Shaping a minibinder for a Bipolaris Zn(2)-C6 protein

The target is a Zn(2)-C6 fungal-type domain-containing protein from Bipolaris, and the sequence used may represent just one domain. The binding site combines short strands and loops with neighbouring helices, and an 87-residue minibinder meets it mainly through three strands. All structures and outcomes here come from computer prediction, not from experiment.

Target sequence: MPKVQKPRAPRAQTSTEQKRARAARVEEEGLEMDFRCKRCEEKKLRCFVETSSGRCAGCISVGAECSLFVSEEEWEKVREEREERELAVARLEAQLSQQKLELLEVKKRERMFARRDLAILAVQDRAKEQAEGSSAPRGTGLPVVEPSLSEPLADPGWL

Starting binder: GEEEIEKEIEKIVEEKIKEGKILSYFYVPYDESEELVKKIKAIAKRLKEKFKEVEGIFINPARNKKGELGFYGLLFLDKKKLKEKLQ

Predicted starting complex, target first:
Amino acid sequence: MPKVQKPRAPRAQTSTEQKRARAARVEEEGLEMDFRCKRCEEKKLRCFVETSSGRCAGCISVGAECSLFVSEEEWEKVREEREERELAVARLEAQLSQQKLELLEVKKRERMFARRDLAILAVQDRAKEQAEGSSAPRGTGLPVVEPSLSEPLADPGWL
Amino acid sequence: GEEEIEKEIEKIVEEKIKEGKILSYFYVPYDESEELVKKIKAIAKRLKEKFKEVEGIFINPARNKKGELGFYGLLFLDKKKLKEKLQ
């Protein structure tokens, strides 16, 4: 049985022919950019942008990536990188704050050591006053000693 | 002037937000001034700050087919904030 074929439609344009036709329309009706894409700048060509797509005619005609064009994917990648950098900065700021707290703790210990030295000097001064004013070696008015330290007994047993 | 261009771009931004497209392009015709080119960056910054839905707005000089100078812009909207606006 013979095959019945529909009348053939006019030949469809190839992908290349479609790109060239699109580029020609952009050169006639698009916006000429003062700030040209990288390709147009290097080749010293006028740069006409398709306002609907953000690509220039030259890049459309050859299927090249246009540096004026920023896809949603590229924007999302840049945004994700910005967010990663912002998070990294926040982490560094937190680490800095932690180091500042540790430094304050060290400074607090330094002040506590200085207070101990003053207390020790006060005990020493009181003992000298007792020795200079009296031959009695022991008094009941000993200066305040640190509460967390106990002096060994005068005769601790390993003698 | 500057106020007129800013209001026109603002209106475009409002329209693009209602459309809900993440990436949009626009063109605003105006008379050329190099001083206004410098001010257009400040306008873009103010509009980005005014609209929480705007994640980025970029505006550059361009000429139409008649040779008349204007501003060509790219507008990027925040997906999350658009969802909140349109719900």

Each trial makes one or more substitutions in the template, meaning the best binder so far, and is compared with it.

What happens with N64I and K79E together? The binder's Asn64 brushes the target's Gly30 and Leu31, and its Lys79 grazes the target's Glu76. The pair is predicted to impair binding severely, and the template stays. The variant cannot be placed reliably on the target. A negative charge near Glu76 might be unwelcome, but neither substitution is tested alone.

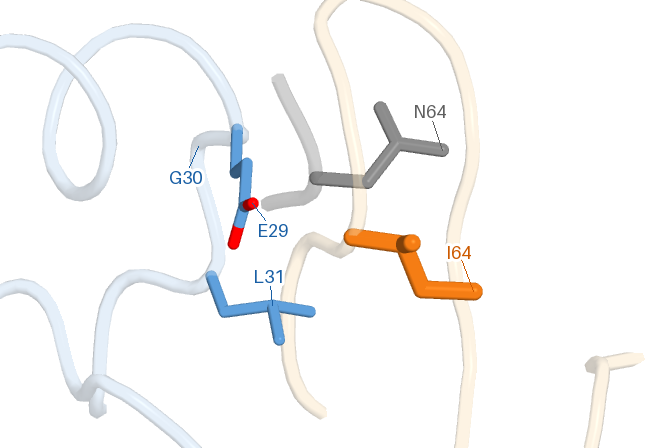
N64I beside the target's Glu29, Gly30 and Leu31, with the old side chain gray, the new one orange and target residues blue. The close-ups each come from a single predicted structure, whose polar contacts are dashed; some don't hold up in repeat predictions, and the text doesn't count them.

How do Y27W, L74V and K79L fare? The binder's Tyr27 rests against the target's Leu31, while Leu74 and Lys79 lightly touch the target's Leu68 and Val70, and Glu76, respectively. This combination is predicted to impair binding and is dropped. Again no dependable binding arrangement emerges, so contacts cannot show which change matters.

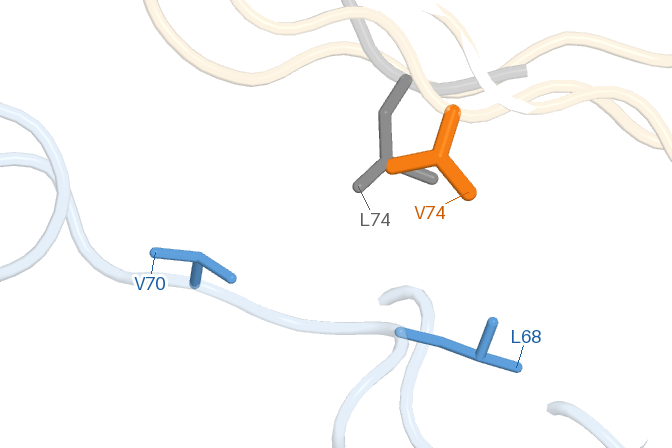
L74V near the target's Leu68 and Val70.

What does A62R do? The binder's Ala62, on its second strand, sits against the target's Leu31 and Met33. A large impairment of binding is predicted, so alanine stays. The variant's position is uncertain, but a long, charged side chain probably fits poorly where a methyl group meets two hydrophobic residues.

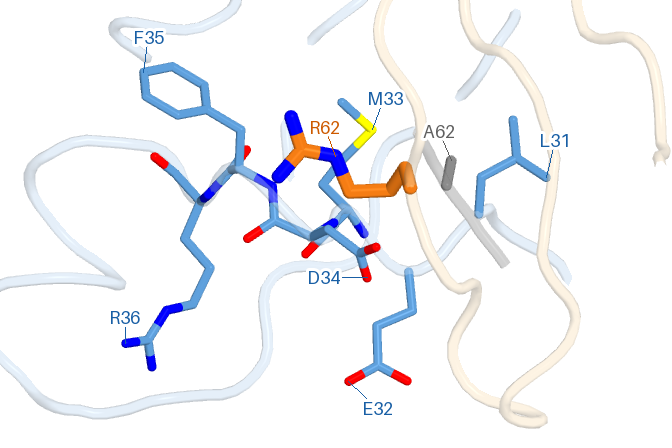
A62R laid onto the earlier design's pose, with the target's Leu31 through Arg36.

What follows from E55D? The binder's Glu55 lies against the target's Trp75 and Arg79, hydrogen bonds to Trp75 and forms salt bridges with Arg79 and Arg82. The substitution is predicted to improve binding and enters the template. Asp55 keeps these interactions except the bridge to Arg82. The contacts alone do not explain the gain, though a shorter side chain may give up less freedom on binding.

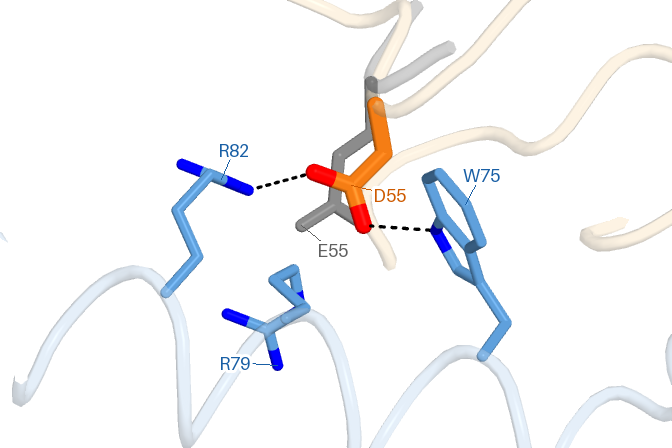
E55D with the target's Trp75, Arg79 and Arg82.

How does L23F compare? The binder's Leu23, on the first strand, only skims the target's Val70 and Glu72. Phenylalanine is predicted to impair binding, and leucine remains. The ring makes fuller contact with Glu72, which leaves the loss unexplained and shows that more contact need not mean a better design.

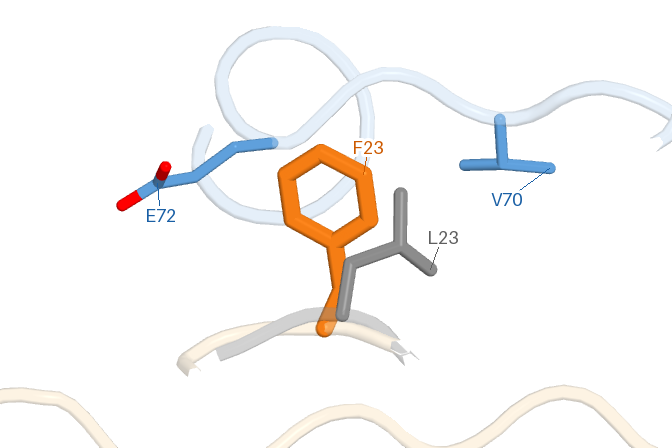
L23F beside the target's Val70 and Glu72.

What comes of N60Q? The binder's Asn60 makes glancing contact with the target's Met33 and Phe35. Predicted binding is essentially unchanged, and so is the template. The longer Gln60 settles against Met33, while the binder's Tyr25 loses contact with the target's Ser52, so gain and loss may cancel.

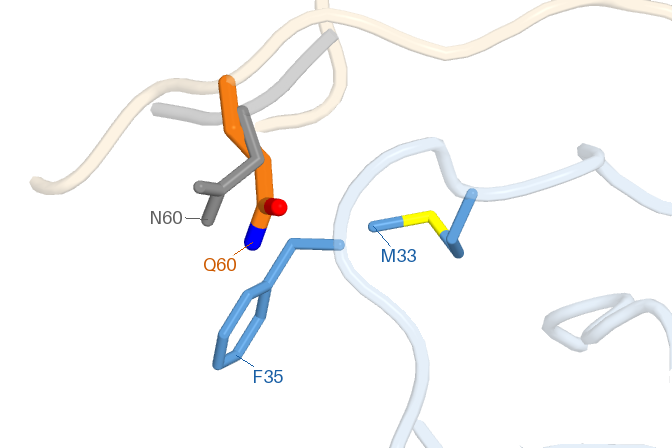
N60Q with the target's Met33 and Phe35.

What about Y72F with L74Q, both on the third strand? The binder's Tyr72 lies among the target's Leu31, Met33, Val49 and Thr51, while Leu74 has no consistent partner in this template. Together they are predicted to improve binding, and both are carried forward. Phe72 keeps the tyrosine's contacts and adds the target's Gly54 and Phe69. Gln74 rests on Phe69 and hydrogen bonds to the backbone of the target's Val70.

Elsewhere the binder's Phe58 reaches Phe69, its Arg63 forms a salt bridge with Asp34, and its Phe76 gains contact with Glu72 as its Ile22 loses it. Removing a hydroxyl plausibly suits the hydrophobic patch, and an amide can satisfy a backbone group, but the credit cannot be divided.

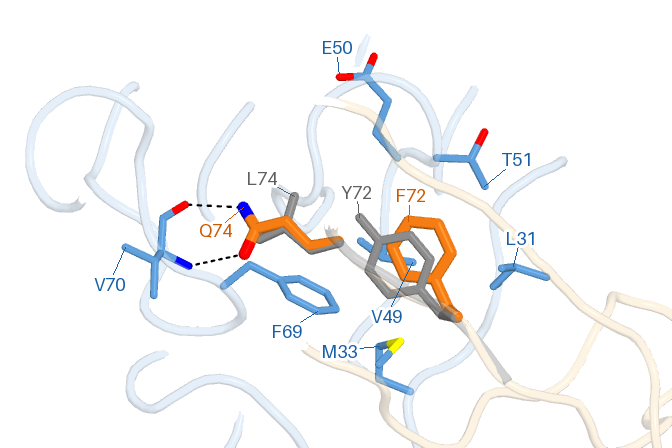
Y72F and L74Q among the target's Leu31, Met33, Val49, Thr51, Phe69 and Val70.

Where do L23R, K65H and Q74T lead? The binder's Leu23 now rests on the target's Glu72, Lys65 grazes the target's Glu28, and Gln74 holds Phe69 and the Val70 backbone. The set is predicted to impair binding greatly and is discarded. Arg23 shifts to Phe69, His65 only brushes the target's Glu28 through Gly30, and Thr74 has no lasting contact. The binder's Phe58 and Phe72 lose Phe69, and its Phe76 loses Glu72. Threonine may be too short to replace glutamine, though arginine could also disturb this region.

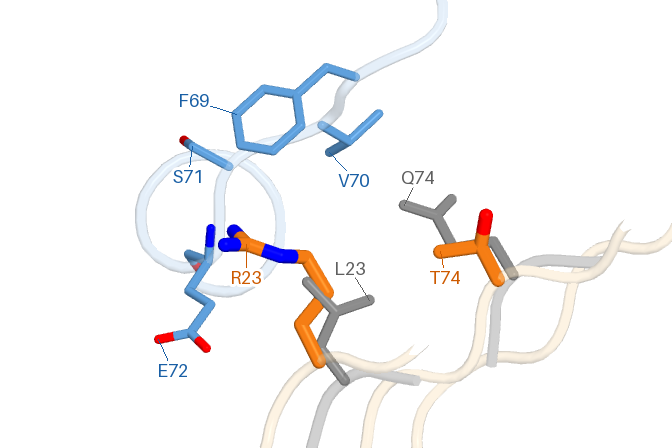
L23R and Q74T with the target's Phe69, Val70, Ser71 and Glu72.

What is the effect of I22T, N60Q and G70V? The binder's Ile22 and Gly70 have no regular partners, and Asn60 lightly touches the target's Met33 and Phe69. The three are predicted to improve binding and join the template. Thr22 grazes the target's Glu72, and the binder's new Val70 meets the target's Leu31. Gln60 lies against Met33 and Phe69 and hydrogen bonds to the target's Leu68 backbone, while the binder's Pro61 gains Phe35.

Valine generally suits a strand better than glycine and here adds hydrophobic contact. N60Q made little difference in an earlier template, so the gain may come from its companions or its new surroundings.

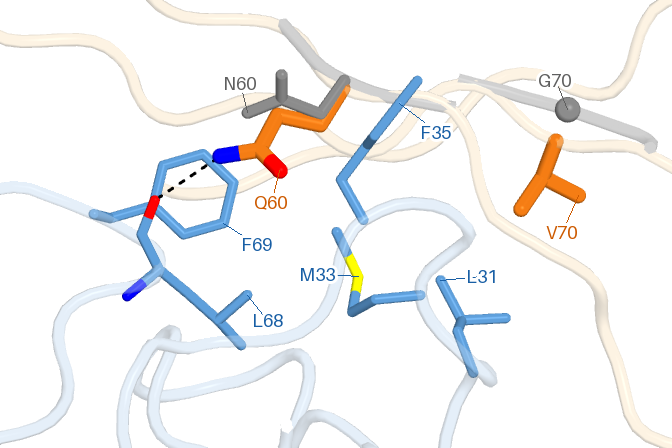
N60Q and G70V with the target's Leu31, Met33, Phe35, Leu68 and Phe69.

What does Q74R bring? The binder's Gln74 contacts the target's Phe69 and bonds to its Val70 backbone. Arginine is predicted to impair binding sharply, so glutamine stays. Arg74 bonds to the target's Leu68 backbone instead, the binder's Gln60 loses its own bond there, and both Gln60 and Phe58 lose Phe69. New links from the binder's Thr22 to Glu72 and Asp55 to Arg79 do not compensate. The longer side chain seems to displace a well-fitted neighbour.

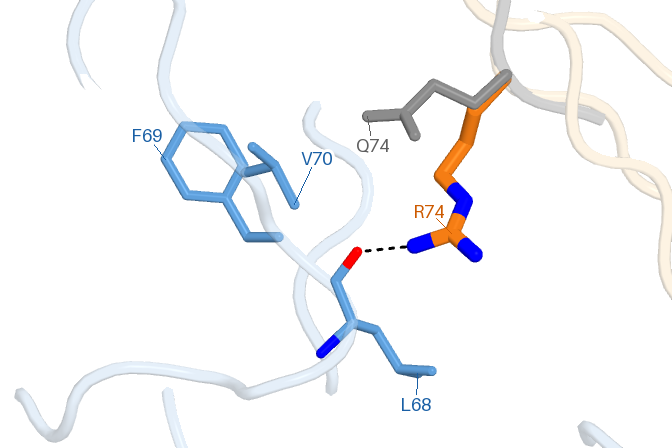
Q74R beside the target's Leu68, Phe69 and Val70.

How does the binder respond to D31P? Its Asp31 sits in a loop without sustained target contact. No real change in binding is predicted, and the template stands. Pro31 also stays clear of the target. The binder's Lys65 gains a hydrogen bond to the Glu28 backbone while its Tyr27 loses the target's Leu31, apparently with little net effect.

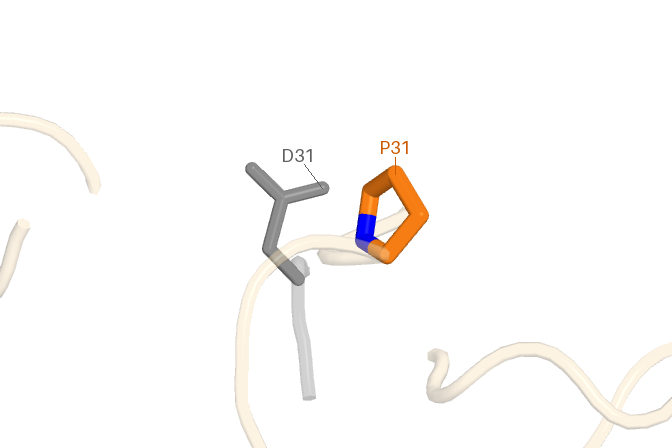
D31P, with no target residue close enough to be drawn.

What results from L23F, F58M and F72M? The binder's Leu23 touches the target's Glu72, Phe58 lies against Phe69 and Trp75, and Phe72 occupies the patch around the target's Leu31, Met33 and Val49. These substitutions are predicted to impair binding, and none is kept. Phe23 retains Glu72, but Met58 merely skims the target's Leu68 and Val70, and Met72 loses Met33 and Gly54, although the binder's Tyr25 gains Phe69. Flexible methionines may cover these surfaces less well than rings. However, L23F was unfavourable alone and could account for the loss.

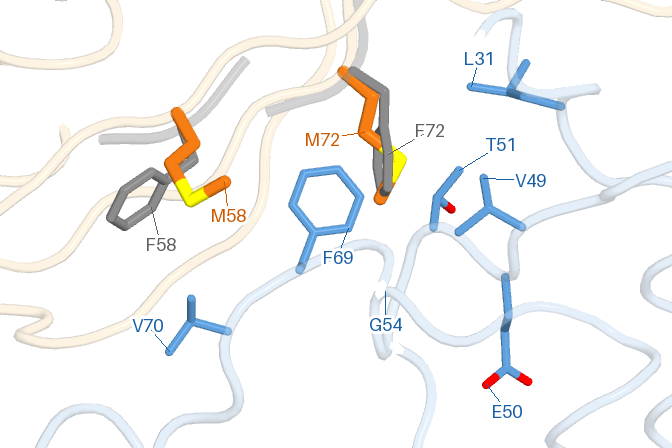
F72M and F58M with the target's Leu31, Val49, Thr51, Gly54, Phe69 and Val70.

How do P61R and N64F play out? The binder's Pro61 touches the target's Asp34 and Phe35 and shares a backbone hydrogen bond with Asp34, while Asn64 grazes the target's Leu31. Predicted binding stays about level, so the pair is not adopted. Arg61 keeps the backbone bond and adds a salt bridge to Asp34 but gives up Phe35. Phe64 leans on Leu31 as the binder's Tyr27 loses it. Despite a few gains elsewhere, this looks like an exchange of comparable contacts.

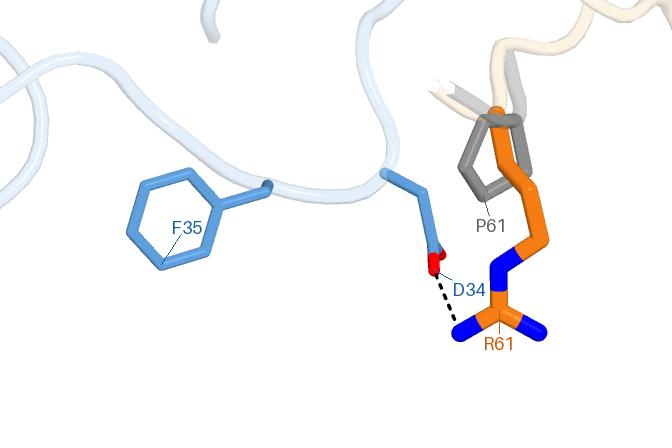
P61R with the target's Asp34 and Phe35.

What happens when A62R accompanies Q74D? The binder's Ala62 still meets the target's Leu31 and Met33, and Gln74 still engages Phe69 and the Val70 backbone. The pair is predicted to impair binding heavily, and the template is retained. No trustworthy placement is found. Since A62R alone had a similar effect, the trial says little about aspartate at position 74.

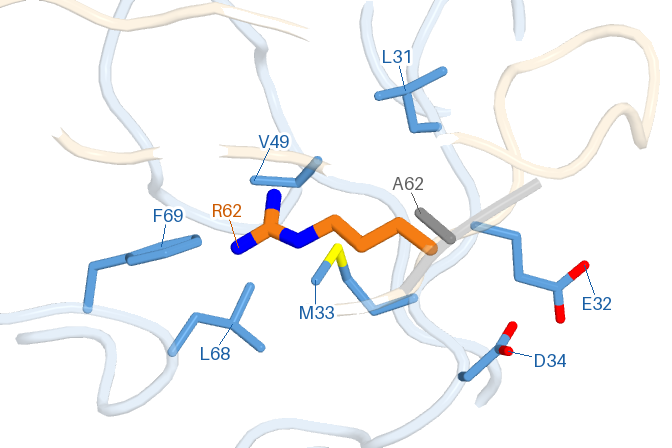
A62R laid onto the earlier design's pose, with the target's Leu31 through Asp34, Val49, Leu68 and Phe69.

What does Y25S change? The binder's Tyr25 lies along the target's loop at Ser52, Ser53 and Gly54, hydrogen bonding to the Ser53 backbone. Serine is predicted to impair binding by a wide margin, so tyrosine remains. Ser25 bonds to the target's Thr51 backbone but loses the loop contacts. The binder's Tyr27 also loses Leu31, and its Gln74 loses the Val70 bond. The large ring probably braces the interface in a way a small hydroxyl side chain cannot.

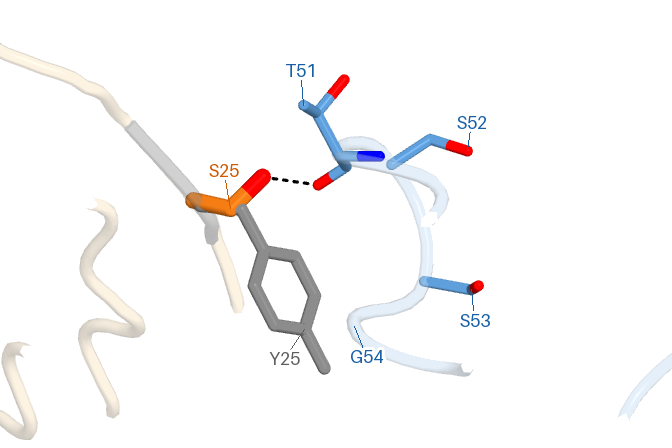
Y25S beside the target's Thr51, Ser52, Ser53 and Gly54.

How does L69A turn out? The binder's Leu69, on the third strand, has no persistent target contact. Binding is predicted to be much the same, and leucine is kept. Ala69 likewise finds no partner, which probably explains the indifference, although the binder's Asp55 regains a salt bridge with Arg79.

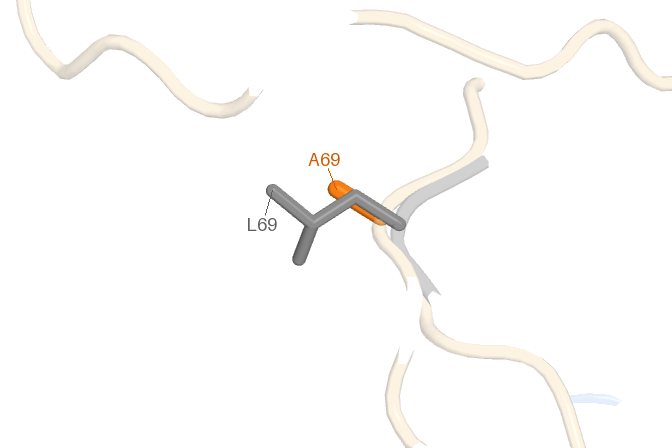
L69A, with no target residue near enough to be drawn.

What difference does V37I make? The binder's Val37, in its second helix, makes no regular contact with the target. The prediction is for no appreciable change in binding, and the template stays. Ile37 just reaches the target's Asp34, seemingly too lightly to matter.

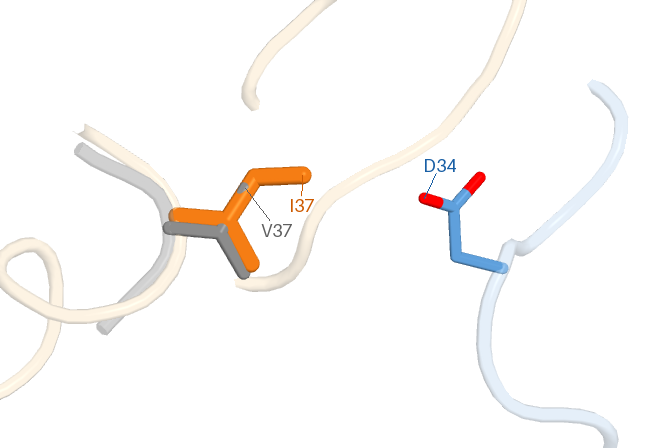
V37I near the target's Asp34.

The best design overall carries I22T, E55D, N60Q, G70V, Y72F and L74Q. It is predicted to bind far better than the starting binder, and its interface is modelled with confidence.

Final binder: GEEEIEKEIEKIVEEKIKEGKTLSYFYVPYDESEELVKKIKAIAKRLKEKFKEVDGIFIQPARNKKGELVFFGQLFLDKKKLKEKLQ

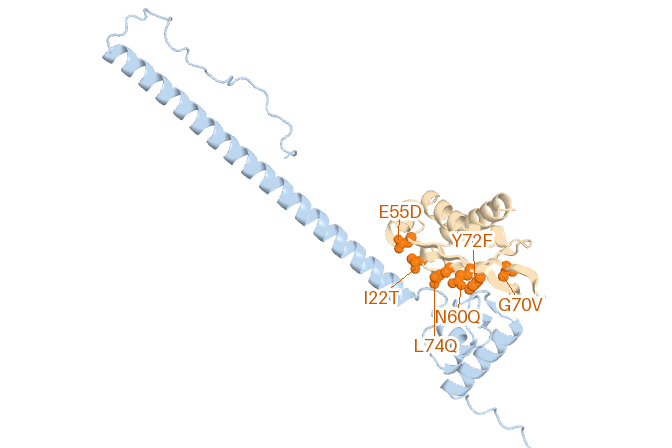
The final complex, with the target pale blue, the binder pale orange and side chains that differ from the start as orange spheres.

The predictions favour a binder that pairs its second strand with the target's backbone at Glu32 and Asp34, through binder positions 63 and 61, and covers the target's Leu31, Met33 and Val49 with hydrophobic side chains. The best design does this with a small Ala62, Val70 and an aromatic Phe72, while Phe58 and Phe76 lie against the target's Trp75.

Around that core, the predictions favour a large tyrosine at binder position 25 for the target's Ser52 to Gly54 loop, and a short acid at 55 facing Trp75 and the arginines beside it. Glutamines at 60 and 74, each introduced with other substitutions, flank the target's Phe69 and bond to nearby backbone. The changes to avoid are arginine at 62 or 74, serine at 25 and phenylalanine at 23. The substitutions tried at binder positions 31, 37 and 69, which make little or no target contact, leave predicted binding about where it was.